# Nanobody mutants against the antitoxin component HigB domain-containing protein

Target, a bacterial toxin-antitoxin system protein annotated as antitoxin component HigB domain-containing: MHIIARKTLIEFAEKYPDAKAPLKRWWTVCRKNNFGSFAELKRTFGSADIVLNCLIFNIGEGKYRLVARVNFTAYRLWIKYILPHKAYEKLNLREDEKCQ

Starting nanobody, numbered sequentially: QVQLQESGGGLVQAGGSLRLSCAASGSISSDDDMGWYRQAPGKQRELVAVINPEEINYADSVKGRFTISRDNAKNTVYLQMDSLRPEDTAVYYCNAYDYEYTFQSYWGQGTQVTVSS

All structures and outcomes here are a structural model's predictions, plausible but never checked by measurement.

## 1. E54D + D98E

The binder's E54, in CDR2, lay against target H2 and hydrogen-bonded to it, while D98, in CDR3, had no stable contact. Predicted affinity rose, and this mutant became the current lead.

D54 kept the H2 contacts, bonded to the target's I3 backbone and formed salt bridges with target R6 and R31, although binder D31 lost its own bridge to R6. E98 stayed unengaged. The shorter acid probably sat better between the arginines, but it was not tested alone.

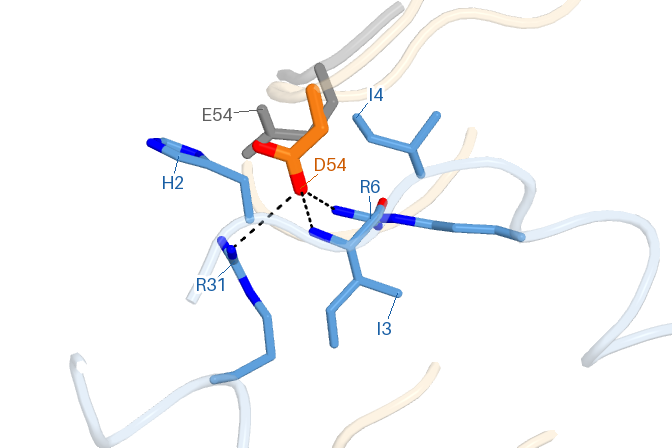
E54D, with the old side chain gray, the new one orange, and target H2, I3, I4, R6 and R31 blue. Here and below, any dashes link polar atoms that lie close in one sampled model; the text counts only contacts that most of the models share.

## 2. D31K

In CDR1, D31 formed a salt bridge with target R31 and a backbone hydrogen bond to target R6. Reversing its charge was predicted to be beneficial, and the edit was carried forward.

K31 kept only the backbone bond. Elsewhere, binder Y97 gained contacts with target K7 and E11, while CDR2 lost bonds to the target backbone. The local contacts did not explain the gain, though a shift of the interface may have contributed.

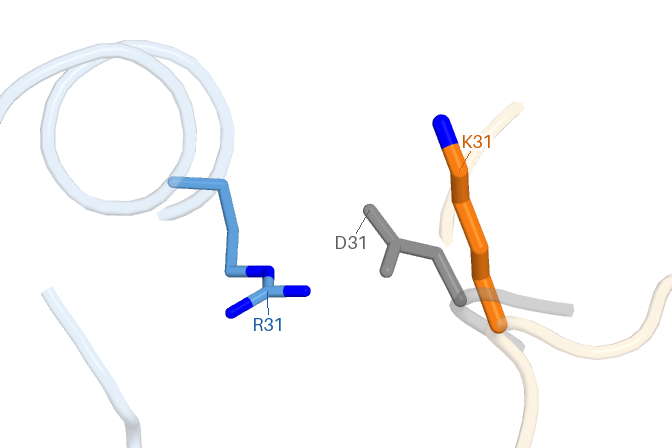
D31K beside target R31.

## 3. E98V + F103R

Both positions lay in CDR3. E98 grazed target I10, while F103 nestled among target L9, I10, A13, K20, L23, K24 and W27. Predicted affinity fell sharply, and the current lead stood.

The model could not place this mutant reliably. Arginine plausibly suited neither the hydrophobic pocket nor its flanking lysines, though E98V may have shared the cost.

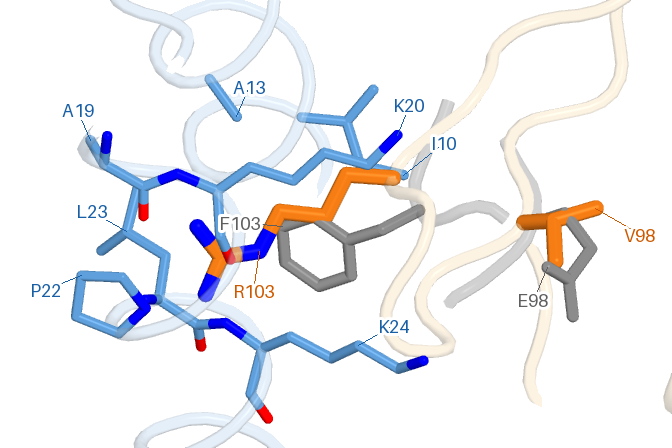
F103R + E98V overlaid on the current lead's pose, near target I10, A13, K20, L23 and K24.

## 4. K31D + S105K

K31 contacted target R6 through its backbone, and S105, in CDR3, hydrogen-bonded to target E14. The mutant ranked higher and became the current lead, carrying E54D + D98E + S105K relative to the start.

K105 lay along E14 and formed a salt bridge with it. The restored D31 paired with target R31 again, and D54 regained the target's I3 backbone. Since the opposite edit at 31 had also been favorable, the new charge pair at 105 was the likelier source of the gain.

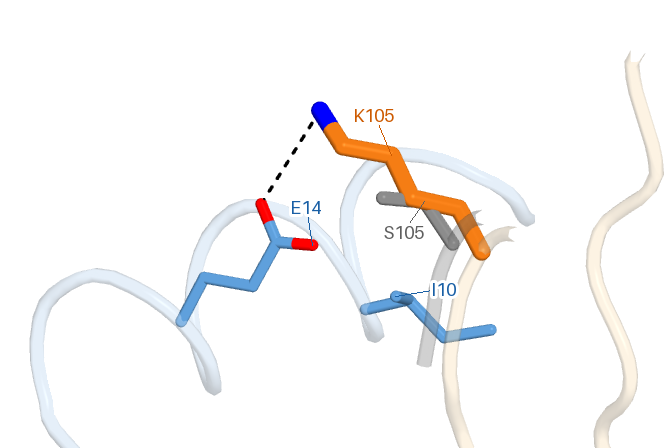
S105K with target I10 and E14.

## 5. E100R

E100, in CDR3, reached target K24 only through a backbone hydrogen bond. The edit was predicted to be neutral and was not kept.

R100 made the same bond. A main-chain contact needs no particular side chain, which probably explained the tolerance of a reversed charge.

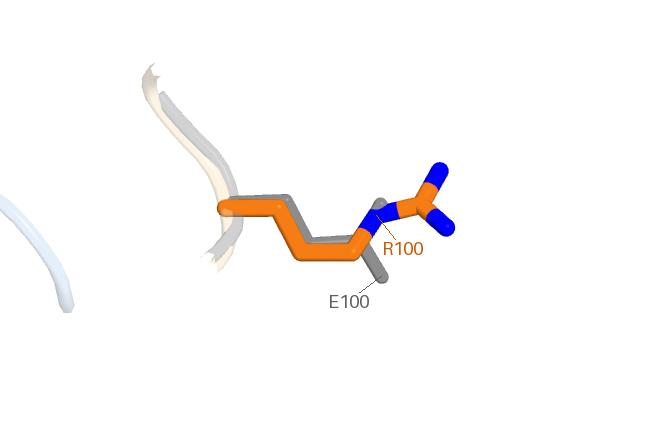
E100R, with no target residue near enough to be drawn.

## 6. E55L + T102Y

E55, in CDR2, rested against target I4 and hydrogen-bonded to the target's A5 backbone. T102, in CDR3, bonded to target K20 through its own backbone. The pair was computed to be strongly unfavorable and was discarded.

No dependable binding geometry emerged. Leucine could not supply the side-chain bond to A5, and tyrosine may have crowded the loop beside F103, but the two effects were not separated.

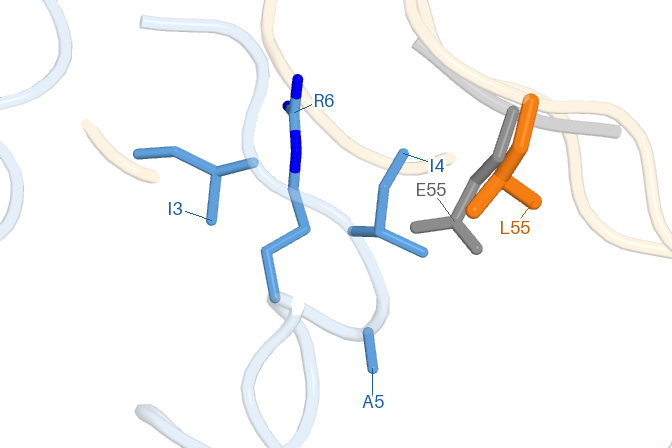
E55L overlaid on the current lead's pose, by target I3, I4, A5 and R6.

## 7. Y97H + F103I

In CDR3, Y97 covered target K7, I10 and E11 and hydrogen-bonded to E11. F103 filled the pocket between target L9, I10, A13, K20, L23 and K24. The result was a large predicted loss, leaving the current lead in place.

The mutant's placement was uncertain. Histidine has a shorter reach than tyrosine, and branched isoleucine cannot mimic a flat ring, so either edit could have loosened CDR3.

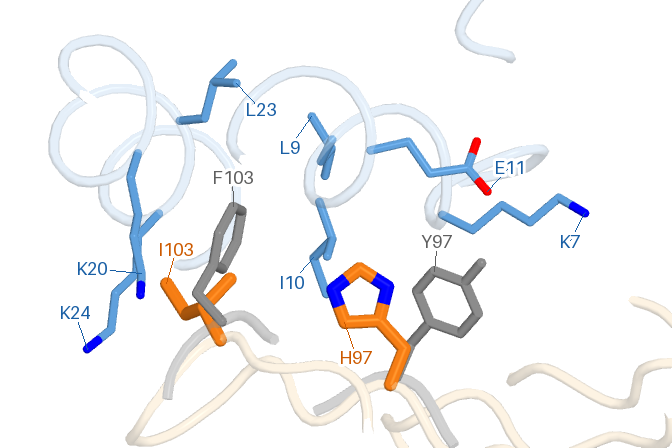
F103I + Y97H overlaid on the current lead's pose, with target K7, L9, I10, E11, L23 and K24.

## 8. D54T + F103L

D54 linked target H2, I3, R6 and R31, and F103 occupied the hydrophobic pocket. This mutant ranked far lower and was dropped.

T54 merely brushed H2, without salt bridges. L103 stayed in the pocket but no longer reached target A13, and binder D33 and N52 stopped nestling against target R6. Lost charge pairing and a less complete pocket fit probably both counted.

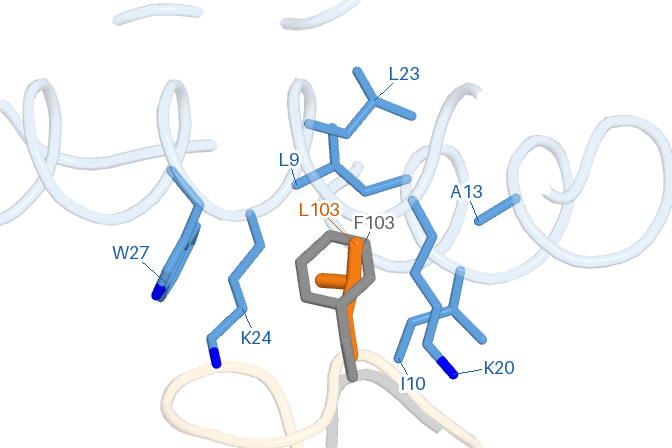
F103L among target L9, I10, A13, K20, L23, K24 and W27.

## 9. D54N + E98Q

These edits turned acids into amides at D54, which bridged target R6 and R31, and at E98, which only skimmed target I10. They were predicted to be strongly deleterious and were not retained.

N54 kept just the bond to the target's I3 backbone, and Q98 remained marginal. Binder E100 picked up a salt bridge with target R31, evidently without compensating. Asparagine nearly matches aspartate in shape, so the loss suggested a role for charge at 54, although E98Q removed a charge too.

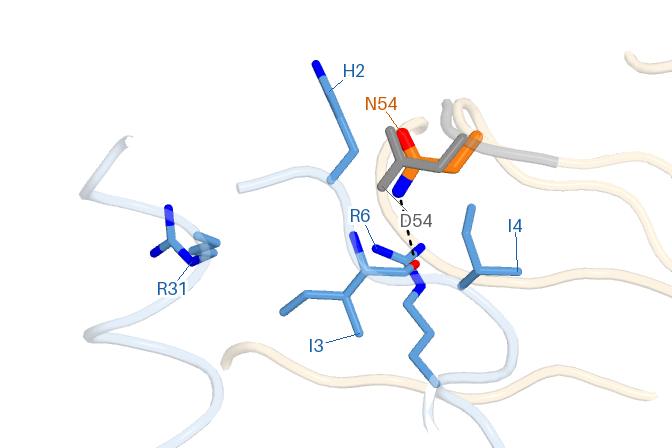
D54N near target H2, I3, I4, R6 and R31.

## 10. D54E + Y97I

D54 paired with both target arginines, R6 and R31, while Y97 lay over target K7 and I10 and bonded to target E11. Predicted affinity fell, so the current lead was unchanged.

E54 kept H2 and R31 and touched target I4, but lost R6 and the I3 backbone. I97 retained K7 and I10 but not E11, which paired with binder K105 instead. The longer acid seemed a poorer fit, and isoleucine lacked the hydroxyl to bond with E11.

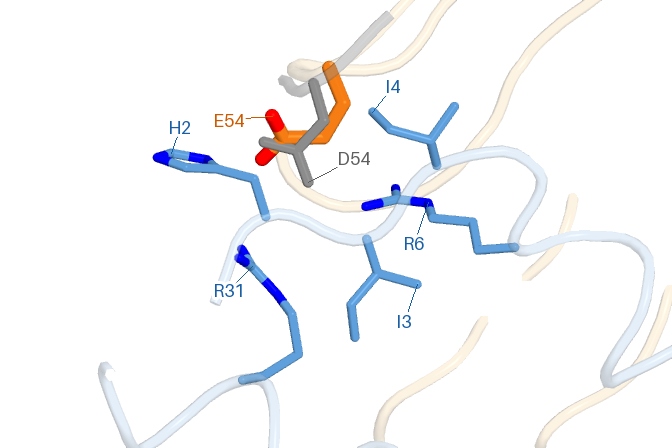
D54E with target H2, I3, I4, R6 and R31.

## 11. P53I + D54V

In CDR2, P53 lightly touched target R6 and R31, next to the polar network of D54. The mutant ranked lower and was set aside.

I53 only grazed R6. V54 still leaned on target H2 but made no hydrogen bonds or salt bridges, the likely cost. The contacts did not explain why this predicted loss was milder than that of D54N + E98Q.

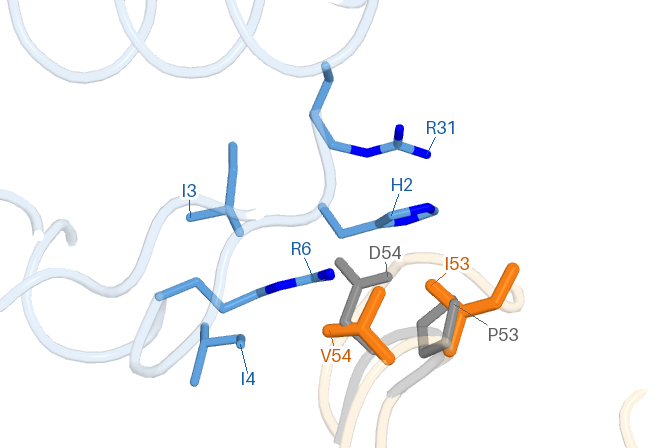
D54V + P53I beside target H2, I3, I4, R6 and R31.

## 12. E100Q + F103Y

E100 bonded to target K24 through its backbone, and the F103 ring sat in the pocket by target L9 and L23. Predicted affinity dropped steeply, and neither edit was kept.

The model settled on no trustworthy complex. Because position 100 had tolerated arginine, the hydroxyl added at 103 was the stronger suspect.

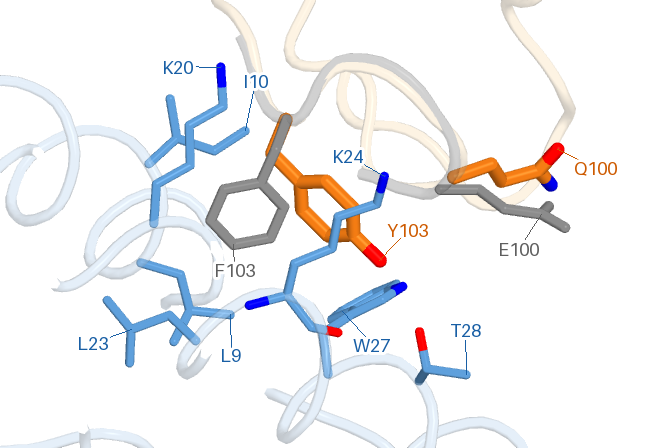
F103Y + E100Q overlaid on the current lead's pose, near target L9, I10, K20, L23, K24 and W27.

## 13. Y99D + F103W

Y99, in CDR3, lay against target R6, I10 and W27 and hydrogen-bonded to the target's K7 backbone. F103 filled the adjoining pocket. The combination was computed to be highly unfavorable and was rejected.

D99 formed a salt bridge with R6 but lost I10 and K7, while binder D33 lost its R6 bridge and D31 its bridge to target R31. W103 reached W27 but left target A13. The new acid apparently displaced an existing partner of R6, and the larger ring may have sat differently in the pocket.

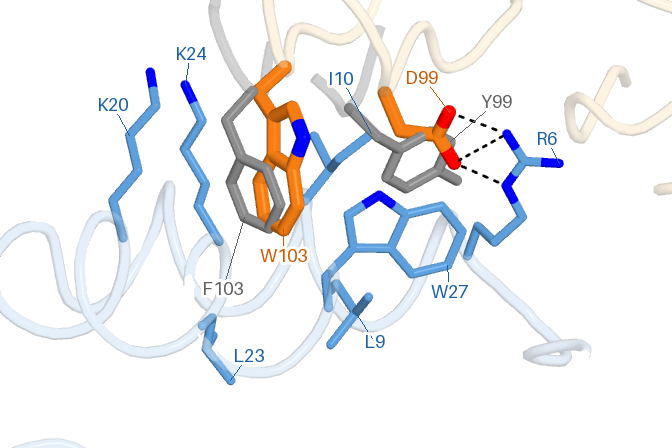
F103W + Y99D with target R6, L9, I10, K20, L23, K24 and W27.

## 14. D32N + Y99G

D32, in CDR1, made only glancing contact with target R6, whereas Y99 spanned target R6, K7, I10 and W27. A large predicted loss followed, and the current lead remained.

N32 gained a hydrogen bond to R6, but G99 offered only a backbone bond to W27. Binder D33 again lost its R6 salt bridge. Removing the ring probably left a gap that new hydrogen bonds could not offset.

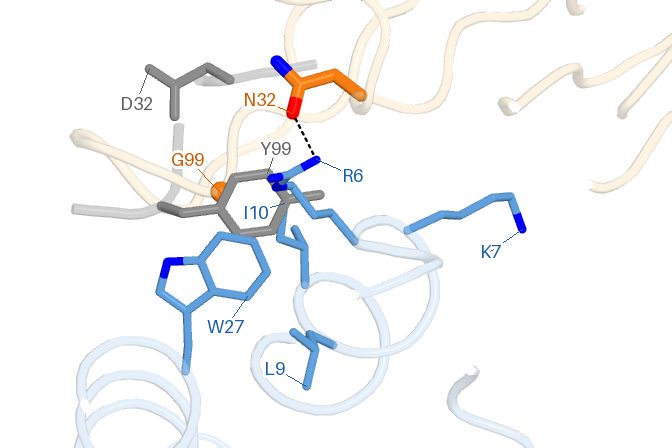
Y99G + D32N near target R6, K7, L9, I10 and W27.

## 15. Y101N + T102S

In CDR3, Y101 and T102 made backbone hydrogen bonds to target K24 and K20, respectively. Predicted affinity was essentially unchanged, and the edits were not adopted.

N101 and S102 preserved both bonds. As at position 100, the main chain seemed to do the work, so even losing an aromatic ring mattered little.

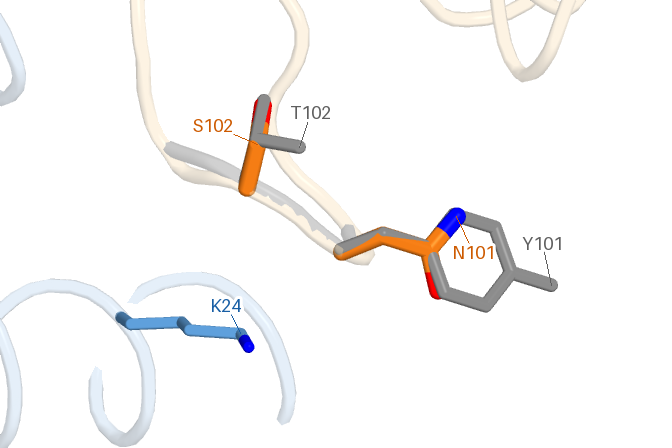
Y101N + T102S beside target K24.

## 16. D54M + Y97S

D54 engaged target H2, I3, R6 and R31, and Y97 engaged target K7, I10 and E11. The mutant ranked far below the current lead and was abandoned.

M54 lay against H2 and target I4 without polar bonds, and S97 scarcely reached I10. Binder K105 gained a salt bridge with E11, but this apparently could not replace the lost charge pairs and aromatic surface.

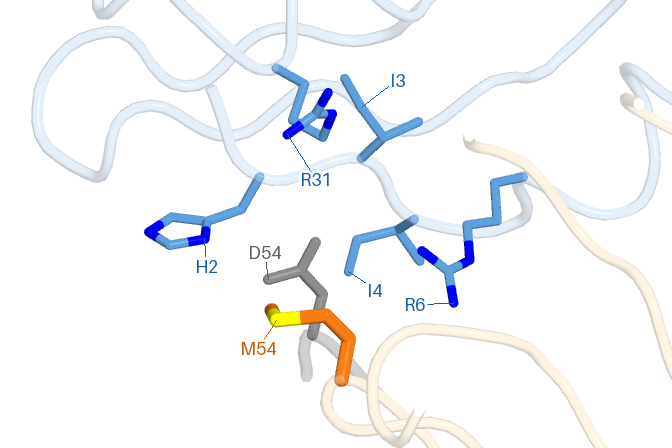
D54M with target H2, I3, I4, R6 and R31.

## 17. F103Y

This edit added a hydroxyl to the ring enclosed by target L9, I10, A13, K20, L23 and K24. It was predicted to be severely deleterious and was not carried forward.

No reliable docking was obtained, so this edit alone was enough to reproduce the outcome of E100Q + F103Y. The pocket probably had neither room nor a hydrogen-bond partner for the hydroxyl.

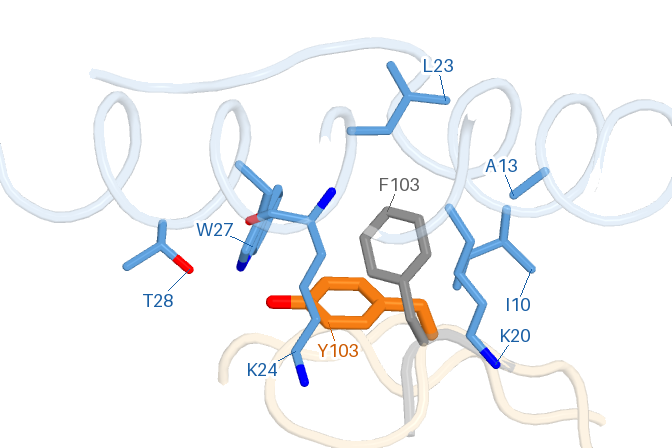
F103Y overlaid on the current lead's pose, among target I10, A13, K20, L23, K24, W27 and T28.

## 18. Y99N + F103Q

Y99 rested on target R6, I10 and W27, and F103 sat in the neighboring pocket. Replacing both with amides made predicted affinity fall sharply, and the current lead was retained.

The binder's position could not be predicted with confidence. Smaller polar side chains presumably covered this hydrophobic surface poorly.

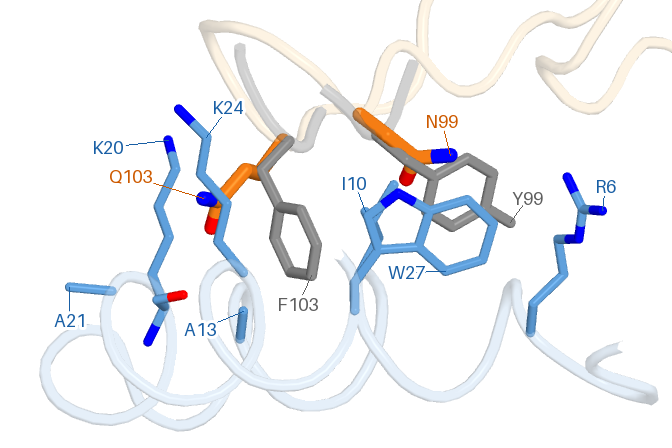
F103Q + Y99N overlaid on the current lead's pose, near target R6, I10, A13, K20, K24 and W27.

## The best design and what the predictions favored

Mutant 4, carrying E54D + D98E + S105K, was the best overall. It ranked far above the start, with a confidently predicted interface.

Final sequence: QVQLQESGGGLVQAGGSLRLSCAASGSISSDDDMGWYRQAPGKQRELVAVINPDEINYADSVKGRFTISRDNAKNTVYLQMDSLRPEDTAVYYCNAYEYEYTFQKYWGQGTQVTVSS

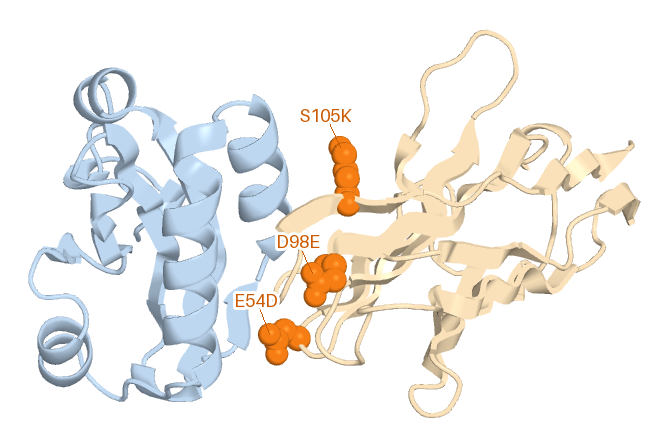
The final complex, target pale blue and binder pale orange, with side chains differing from the start as orange spheres.

The predictions favored an aromatic CDR3 against the target's helices: phenylalanine at binder position 103 in the pocket around L9, I10 and L23, tyrosine at 99 against R6 and W27, and tyrosine at 97 reaching E11. Every mutant altering these rings ranked lower, though only F103Y was tested alone.

Around this core, they favored matched charges: aspartate at binder position 54 between target R6 and R31, and lysine at 105 facing target E14, both inferred from paired edits. Binder D33 paired with target R6, and E55 bonded to the target's A5 backbone. Position 31 did not require an acid, and positions 100 to 102 bound through the backbone and accepted some substitutions.

The edits to avoid, by these predictions, were polar or resized side chains at 103, removal of the rings at 97 or 99, and neutral or longer side chains at 54.